# Nanobody replacements against a Rhodotorula DUF1857 protein

The target is a DUF1857-domain-containing protein from Rhodotorula.

Target sequence: MPAFAATRPVNPPGSSPSLTADQLWAGLGIKARNPQQFVPAITACRVVEETEDKVTRIVRFNDGPEIKEEVHFFPPTIAYFEMSPPSPAPPIRITNLVSYGPPPSHDLLLTFSFAPKLPHLADDEARKLSPEELNDKVGEGVEKAIEVIRDMAREGKL

Starting nanobody (numbered sequentially, not by an antibody scheme): QVQLVESGGGLVQAGGSLRLSCAASGYTFSGYAMGWFRQAPGKEREGVAAMSDVIRVTLYADSVKGRFTISRDKGKNTVYLQMDSLKPEDTATYYCAAGRIVLLSGEYDHWGQGTQVTVSS

In silico complex, binder last:
């Protein structure tokens, strides 16, 4: 099952309020520490270590085992997650990437990437999905994160 | 014990400038978010500007964007609010706050006692 990434526009036509890059990035920082509202499958999270550019957290997906994640920040655009599931499962590496589309608009974009596989999707199930279906599934997660952050901005939190 | 002490408030004419300072003790800058809030009489306290060391971001309320600048001096353990192009509606008590998450909401762990800013027309 291949690595996959999906991109979505942060401020599509009709969105309100428009998010700035700083608001989006601050929201991703919140996601790193309190991911439950961003990722419904995460039912518990506690931060066990923080340094200037790293957060280490213990998360639980649904009723599964606790999983250690290290979140590395490369401001202002890249949050890199290393997810360490219980043996024998290999680590999963996740990037939350802020980027810009081409001129003249330079539209703000958000990308999530996953390697070597999507978490919590069995390999045989993933192999049955077309690239378009994978883009829809992963892209829904990107859109959810954007809308959680937009709600925070609408509420005056960002 | 964390203590935050604001200074630099005062009376200023509309269009003028002030710089507020927030001296922190009992903690290091690293790993903490800092915010500036204000409260005018009869109104709810509102977030003005905030910054985070961990993710190196700044946030500004729409009402102050382009006029106010938050910054810090790690060596002096001090955060600043530079306020330019001041308007009468900026009149308020200004508070410094420290916490774990950068926000323009009042979800901070530690608060200063405030410094008064009065902008005359």
């Amino acid at each position: 099952m291949p690595a996959f990434a999906a991109t979505r526009p942060v401020n599509p036509p009709g969105s309100s309020p428009s998010l700035t890059a700083d608001q989006l990035w601050a929201g991703l920082g919140i996601k790193a520490r309190n991911p439950q509202q961003f990722v419904p499958a995460i039912t518990a999270c506690r931060v066990v270590e923080e340094t200037e550019d790293k957060v280490t957290r213990i998360v639980r997906f649904n009723d599964g085992p606790e999983i250690k994640e290290e979140v590395h920040f490369f401001p202002p655009t890249i949050a890199y997650f290393e997810m360490s599931p219980p043996s024998p499962a290999p680590p999963i590496r996740i990037t939350n990437l802020v980027s810009y589309g081409p001129p003249p608009s330079h539209d703000l974009l958000l990308t999530f990437s996953f390697a070597p596989k999507l978490p919590h999707l069995a390999d045989d199930e993933a192999r049955k999905l077309s690239p378009e279906e994978l883009n829809d599934k992963v892209g829904e997660g990107v859109e959810k994160a954007i809308e959680v952050i937009r709600d925070m901005a609408r509420e005056g939190k960002l | 014990q964390v203590q935050l002490v604001e200074s630099g408030g005062g009376l200023v004419q509309a269009g003028g400038s002030l710089r507020l300072s927030c001296a922190a003790s009992g903690y290091t800058f690293s790993g903490y978010a800092m915010g500036w809030f204000r409260q005018a009489p009869g109104k709810e306290r509102e977030g003005v500007a905030a910054m985070s060391d961990v993710i190196r971001v700044t946030l500004y309320a729409d009402s102050v964007k382009g006029r106010f600048t938050i910054s810090r001096d790690k060596g002096k353990n001090t955060v600043y609010l530079q306020m330019d192009s001041l308007k009468p509606e900026d009149t308020a008590t200004y508070y410094c706050a420290a916490g774990r998450i950068v926000l323009l909401s009042g979800e901070y762990d530690h608060w200063g006692q405030g410094t008064q800013v009065t902008v005359s027309s």

All structures and changes in binding described here come from computational prediction, and none is measured in the lab.

## Trial 1: R56F and L59M

Both replacements are in the binder's CDR2, where Arg56 rests on target Pro75 and Leu59 lies against target Gln23, Ala26 and Leu158. Compared with the starting design, which is the initial reference, the predicted effect is strongly negative.

The variant has no reliable placement on the target, so its contacts cannot be read. A rigid ring may fit poorly at 56, or flexible methionine may fill the leucine's space less well, but the two effects cannot be separated.

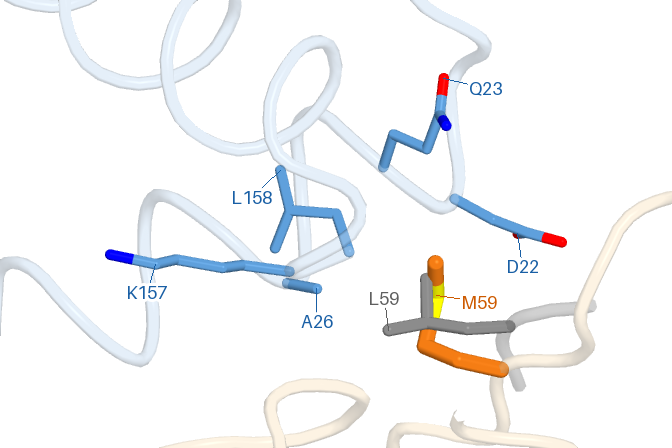
L59M is shown with the old side chain in gray, the new one in orange, and target Asp22, Gln23, Ala26, Lys157 and Leu158 in blue. These views use one predicted model apiece and draw its polar contacts as dashes; the text follows the consensus of the predictions, so the two can differ.

## Trial 2: I55R and L103A

Ile55 in CDR2 makes a backbone hydrogen bond to target Trp25 and nestles among target Trp25, Ala26, Gly29 and Phe73. Leu103 in CDR3 leans on target Lys157. The variant is a much poorer predicted binder, and the reference stays.

Where it would sit is uncertain. Putting a charge into a nonpolar patch is probably costly, and shortening Leu103 may give up useful packing too.

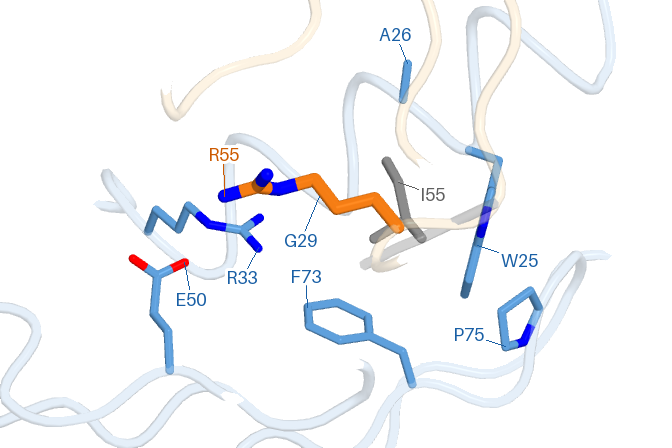
I55R, overlaid on the reference pose, is shown with target Trp25, Ala26, Gly29, Arg33, Glu50, Phe73 and Pro75.

## Trial 3: R100M and L104W

In CDR3, Arg100 forms a salt bridge with target Glu50. Leu104 touches target Leu158 while its backbone hydrogen-bonds to that of target Lys157. Replacing both has a large negative predicted effect, so neither replacement is kept.

No dependable complex emerges. Methionine cannot form the salt bridge, and bulky tryptophan might push the paired backbones apart. Either could account for the loss.

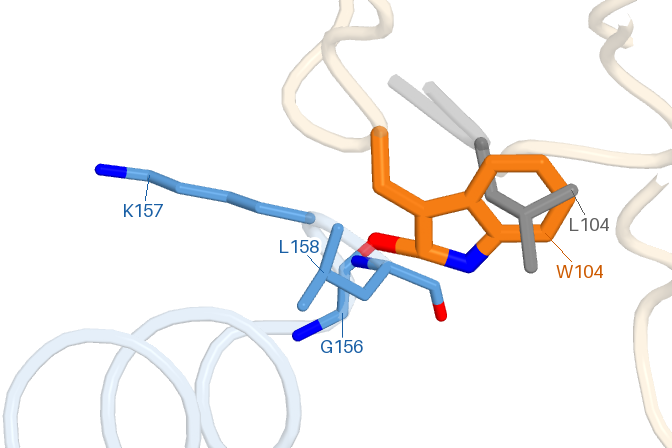
L104W is shown beside target Gly156, Lys157 and Leu158.

## Trial 4: D53E and R56N

Of these two CDR2 residues, Asp53 has no consistent contact with the target, while Arg56 lies on target Pro75. The result is a poorer predicted binder than the reference, which is still the starting design.

Its binding geometry is unresolved. Asparagine may be too short to cover the proline as arginine does, though the longer acid at 53 could also disturb the loop.

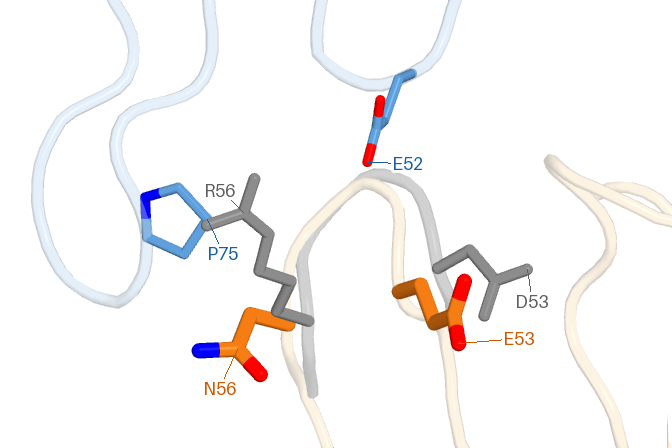
R56N and D53E are shown with target Glu52 and Pro75.

## Trial 5: S30K, T58K and L103M

Ser30 in CDR1 only grazes target Glu52, Thr58 in CDR2 brushes target Asp22, and Leu103 in CDR3 rests on target Lys157. The predicted effect is positive, and this variant becomes the reference.

Met103 keeps the Lys157 contact and also reaches target Ile30. Lys30 finds no lasting partner, and Lys58 still just skims Asp22. The extra packing may help, or the lysines may be attracted to the nearby acids without forming salt bridges. No one replacement can be credited.

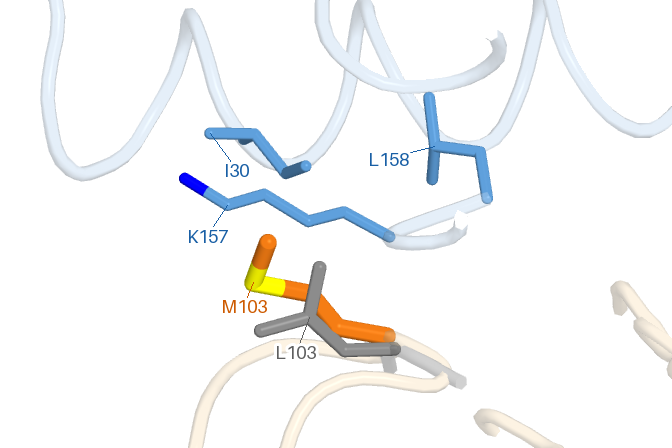
L103M is shown with target Ile30, Lys157 and Leu158.

## Trial 6: V54R and M103L

Val54 in CDR2 touches target Glu52 and Phe73. Met103, which contacts target Ile30 and Lys157, reverts to leucine. Together they give a better predicted binder, which takes over as the reference with Lys30 and Lys58 retained.

Arg54 forms a salt bridge with target Glu50, hydrogen-bonds to the backbone of target Thr51, and lies along target Glu50, Glu52, Val55 and Phe73. Leu103 touches only Lys157 again. Binder Arg100 now contacts target Arg33, and both it and Arg54 sit close to that like charge.

A plausible reading is that arginine's long stem preserves the valine's packing while its charged tip gains enough to outweigh any repulsion. The reversion at 103 may also contribute.

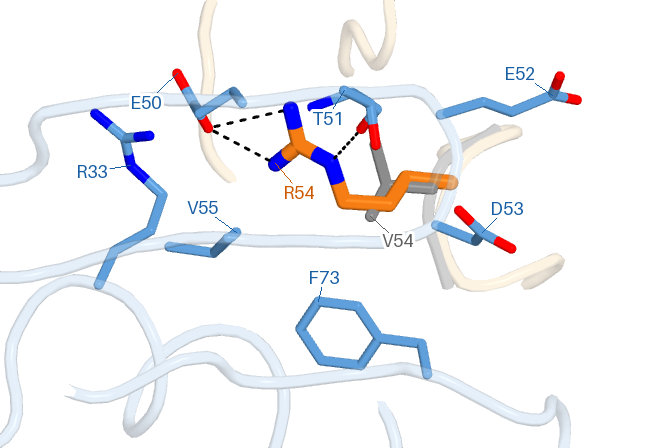
V54R is shown with target Arg33, Glu50, Thr51, Glu52, Asp53, Val55 and Phe73.

## Trial 7: I55R

In the current reference, binder Ile55 sits against target Trp25 and Phe73 and keeps its backbone hydrogen bond to Trp25. The predicted effect of arginine here is strongly negative, and isoleucine stays.

The variant cannot be placed with confidence. Unlike trial 2, this trial isolates I55R and shows that it is enough for a large predicted loss. The likely reason is that this aromatic patch has little room for a long side chain and does not compensate for taking a charge out of water.

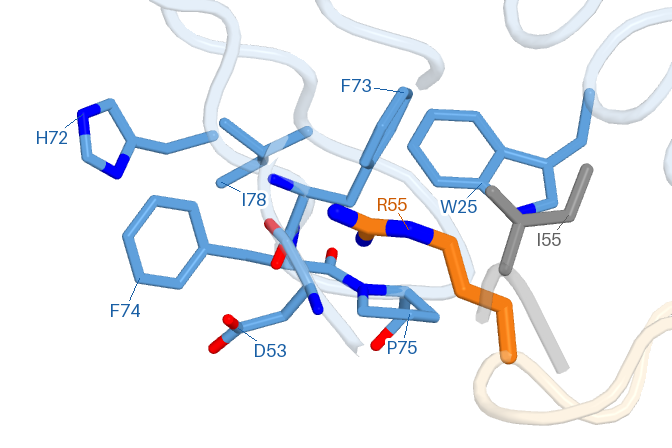
I55R, overlaid on the reference pose, is shown with target Trp25, Asp53, His72, Phe73, Phe74, Pro75 and Ile78.

## Trial 8: R100L, L103R and L104V

All three sites are in CDR3. Arg100 pairs with target Glu50 and touches target Arg33, Leu103 lies on target Lys157, and Leu104 contacts target Leu158 and the Lys157 backbone. This combination is a far poorer predicted binder and is dropped.

Without a trustworthy structure, several explanations remain open. Leucine at 100 forfeits a salt bridge, arginine at 103 may be repelled by Lys157, and valine at 104 may fall short of Leu158.

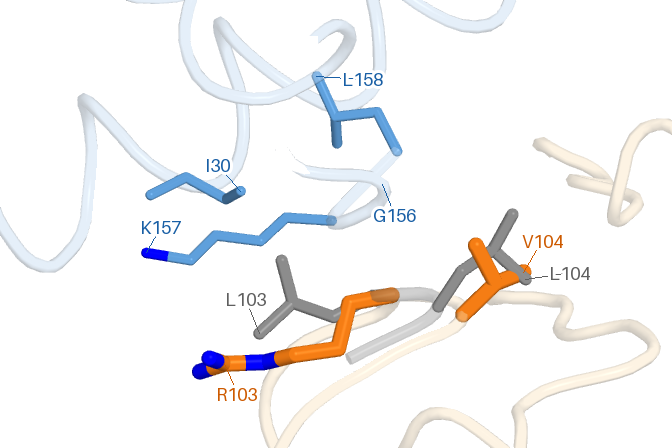
L104V and L103R are shown with target Ile30, Gly156, Lys157 and Leu158.

## Trial 9: V57Q

Val57 in CDR2 sits on a target helix, touching Asp22, Trp25 and Ala26. This single replacement has a large negative predicted effect, leaving the reference unchanged.

The prediction settles on no clear binding mode. Valine probably suits this close approach because it is compact and nonpolar, whereas glutamine needs more space and hydrogen-bond partners for its amide.

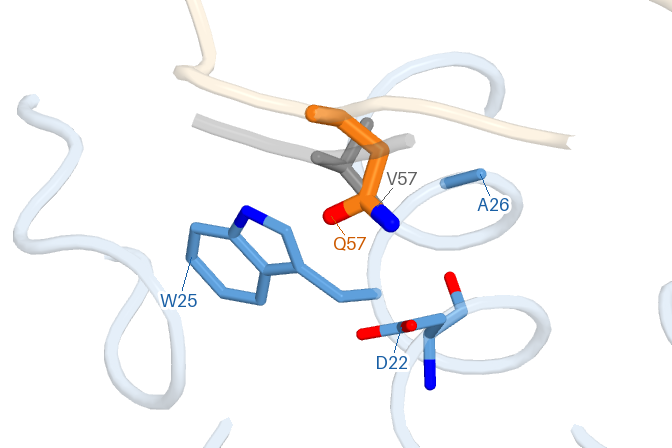
V57Q is shown against target Asp22, Trp25 and Ala26.

## Trial 10: I55L

Binder Ile55, in contact with target Trp25 and Phe73, is exchanged for its isomer. The leucine variant is a better predicted binder and becomes the reference.

Leu55 keeps both aromatic contacts and the backbone hydrogen bond to Trp25. It also touches target Gly29, a contact that Ile55 has in the starting design but lacks in the preceding reference. Moving the branch one carbon outward seems to improve the fit against the helix, while keeping the nonpolar character that arginine lacks.

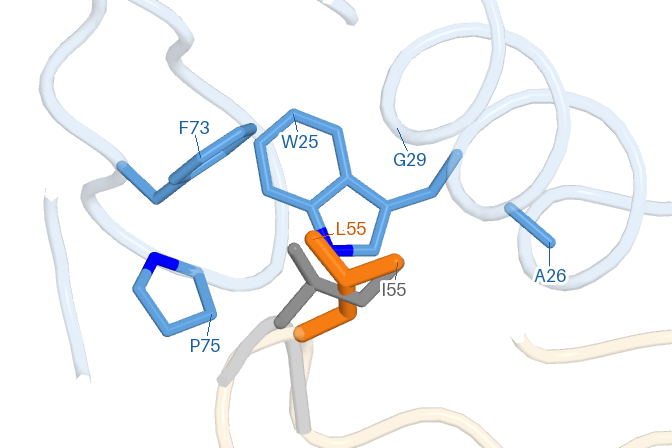
I55L is shown with target Trp25, Ala26, Gly29, Phe73 and Pro75.

## Trial 11: V57N and V102G

Val57 in CDR2 now touches target Asp22 and Trp25, and Val102 in CDR3 covers target Ala26. The predicted effect of replacing both is strongly negative, so the valines stay.

Asn57 still touches Trp25 and adds a hydrogen bond to the Asp22 backbone. Gly102 makes no stable contact, and binder Leu103 shifts from target Lys157 to Ile30. One new hydrogen bond apparently cannot make up for the lost nonpolar surface, and glycine may also loosen CDR3.

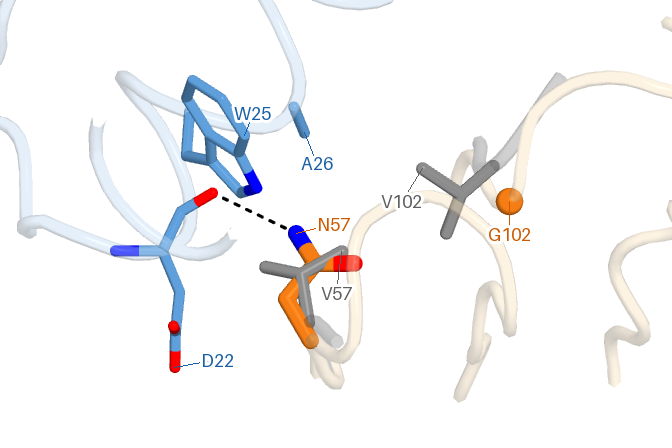
V57N and V102G are shown with target Asp22, Trp25 and Ala26.

## Trial 12: L103F and S105T

Leu103 and Ser105 in CDR3 both lie against target Lys157. The double replacement gives a poorer predicted binder and is not carried forward.

Both new residues keep that contact, and Phe103 also reaches target Ile30, but binder Val57 loses touch with target Trp25. Extra bulk in CDR3 may tilt the nanobody at CDR2's expense. Reaching Ile30 from position 103, as methionine also does, is therefore no guarantee of a gain.

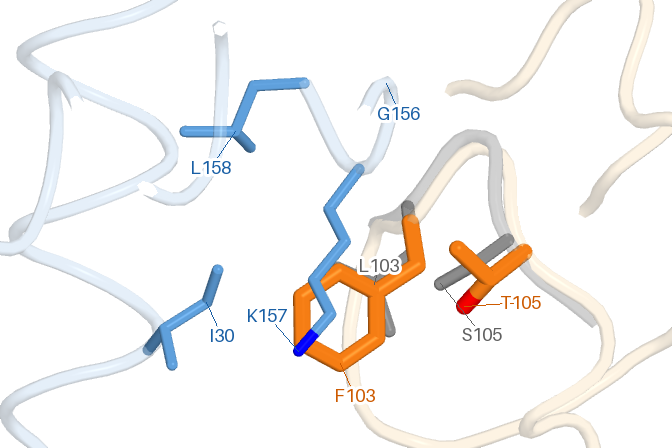
L103F and S105T are shown with target Ile30, Gly156, Lys157 and Leu158.

## Trial 13: R56H, L104D and S105K

Arg56 in CDR2 rests on target Pro75. In CDR3, Leu104 contacts target Leu158 and the backbone of target Lys157, a residue that Ser105 also touches. The variant is a much poorer predicted binder, and the reference holds.

Its position on the target is too uncertain to assign contacts. Aspartate would put a charge against nonpolar Leu158, and lysine would face another lysine. Both are plausible costs, as is the shorter reach of histidine.

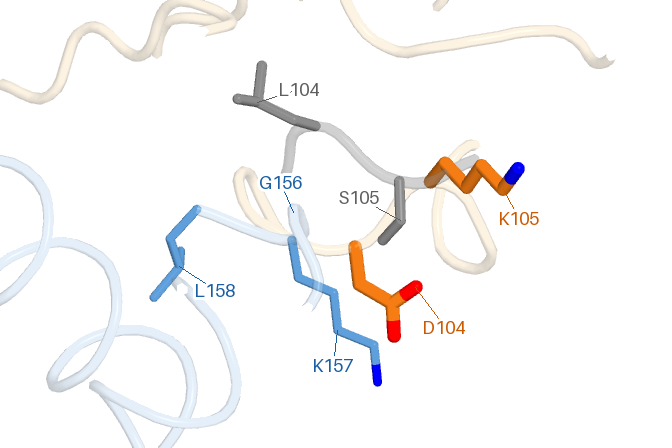
L104D and S105K, overlaid on the reference pose, are shown with target Gly156, Lys157 and Leu158.

## Trial 14: R56Y and R100F

Two binder arginines become aromatic: Arg56, which lies on target Pro75, and Arg100, which touches target Arg33 and pairs with target Glu50. The predicted effect is negative, and both arginines are retained.

Tyr56 still covers Pro75, and Phe100 contacts Arg33 and Glu50, but the salt bridge from position 100 is gone. This suggests that the ion pair is worth more than relief from the like charge of Arg33, although tyrosine may share the blame.

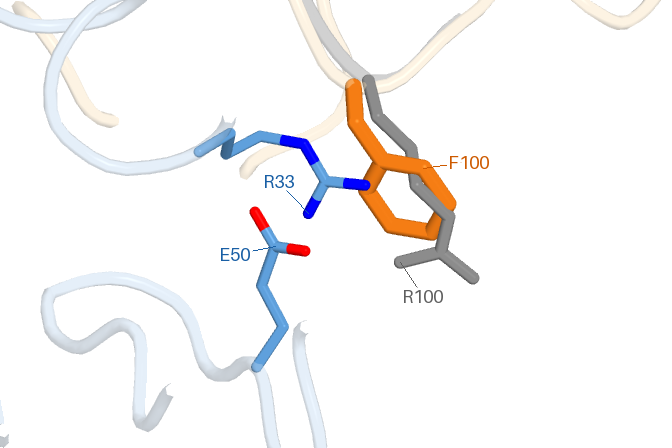
R100F is shown with target Arg33 and Glu50.

## Trial 15: V57A and L59R

In CDR2, Val57 touches target Asp22 and Trp25, and Leu59 fits among target Asp22, Gln23, Ala26 and Leu158. The pair has a large negative predicted effect, so the reference stands.

No convincing complex is predicted. Alanine is probably too small to fill the valine's place, and arginine would bring a charge to a partly nonpolar site, which nearby Asp22 may not offset.

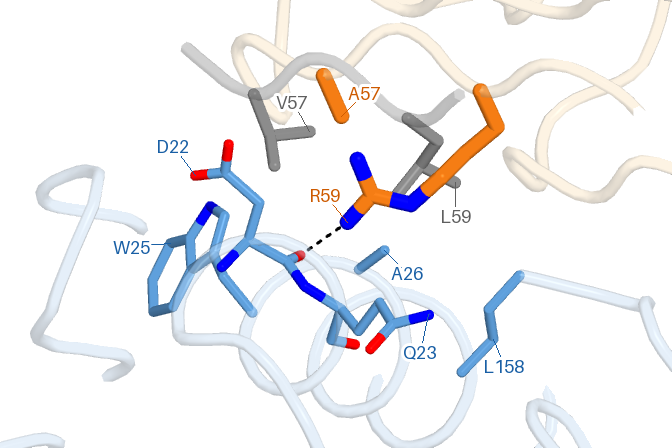
L59R and V57A are shown with target Asp22, Gln23, Trp25, Ala26 and Leu158.

## The resulting design and what the predictions favor

The best design is the reference from trial 10. It carries S30K, V54R, I55L and T58K, is a far better predicted binder than the start, and has a confidently modelled interface.

Final sequence: QVQLVESGGGLVQAGGSLRLSCAASGYTFKGYAMGWFRQAPGKEREGVAAMSDRLRVKLYADSVKGRFTISRDKGKNTVYLQMDSLKPEDTATYYCAAGRIVLLSGEYDHWGQGTQVTVSS

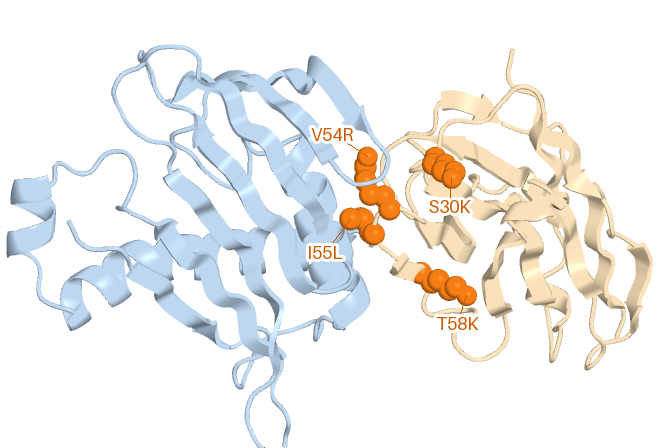
The whole final complex is shown with the target in pale blue, the binder in pale orange, and side chains that differ from the start as orange spheres.

The predictions favor close-fitting aliphatic side chains over target Trp25, Ala26, Gly29 and Phe73. The clearest evidence is in CDR2, where single replacements rank leucine above isoleucine and arginine far below it at 55, and valine far above glutamine at 57. Binder Leu59 and Val102 extend this nonpolar cover. Binder Ile101 contacts target Ile30 and Arg33, though it is never varied.

Around that core, the favored design has arginines at 54 and 100, both paired with target Glu50, and at 56, lying on target Pro75. At the target's C-terminal Lys157 and Leu158, it uses Leu103, Leu104 and Ser105, with a backbone hydrogen bond from 104. These preferences come from combined replacements and are less certain, as is any benefit from the peripheral lysines at 30 and 58.

The predictions argue against a long, charged side chain at 55 and a polar amide at 57. More tentatively, they disfavor shrinking either valine, adding charge at 59 or 103 to 105, placing large rings at 103 or 104, and giving up the salt bridge at 100.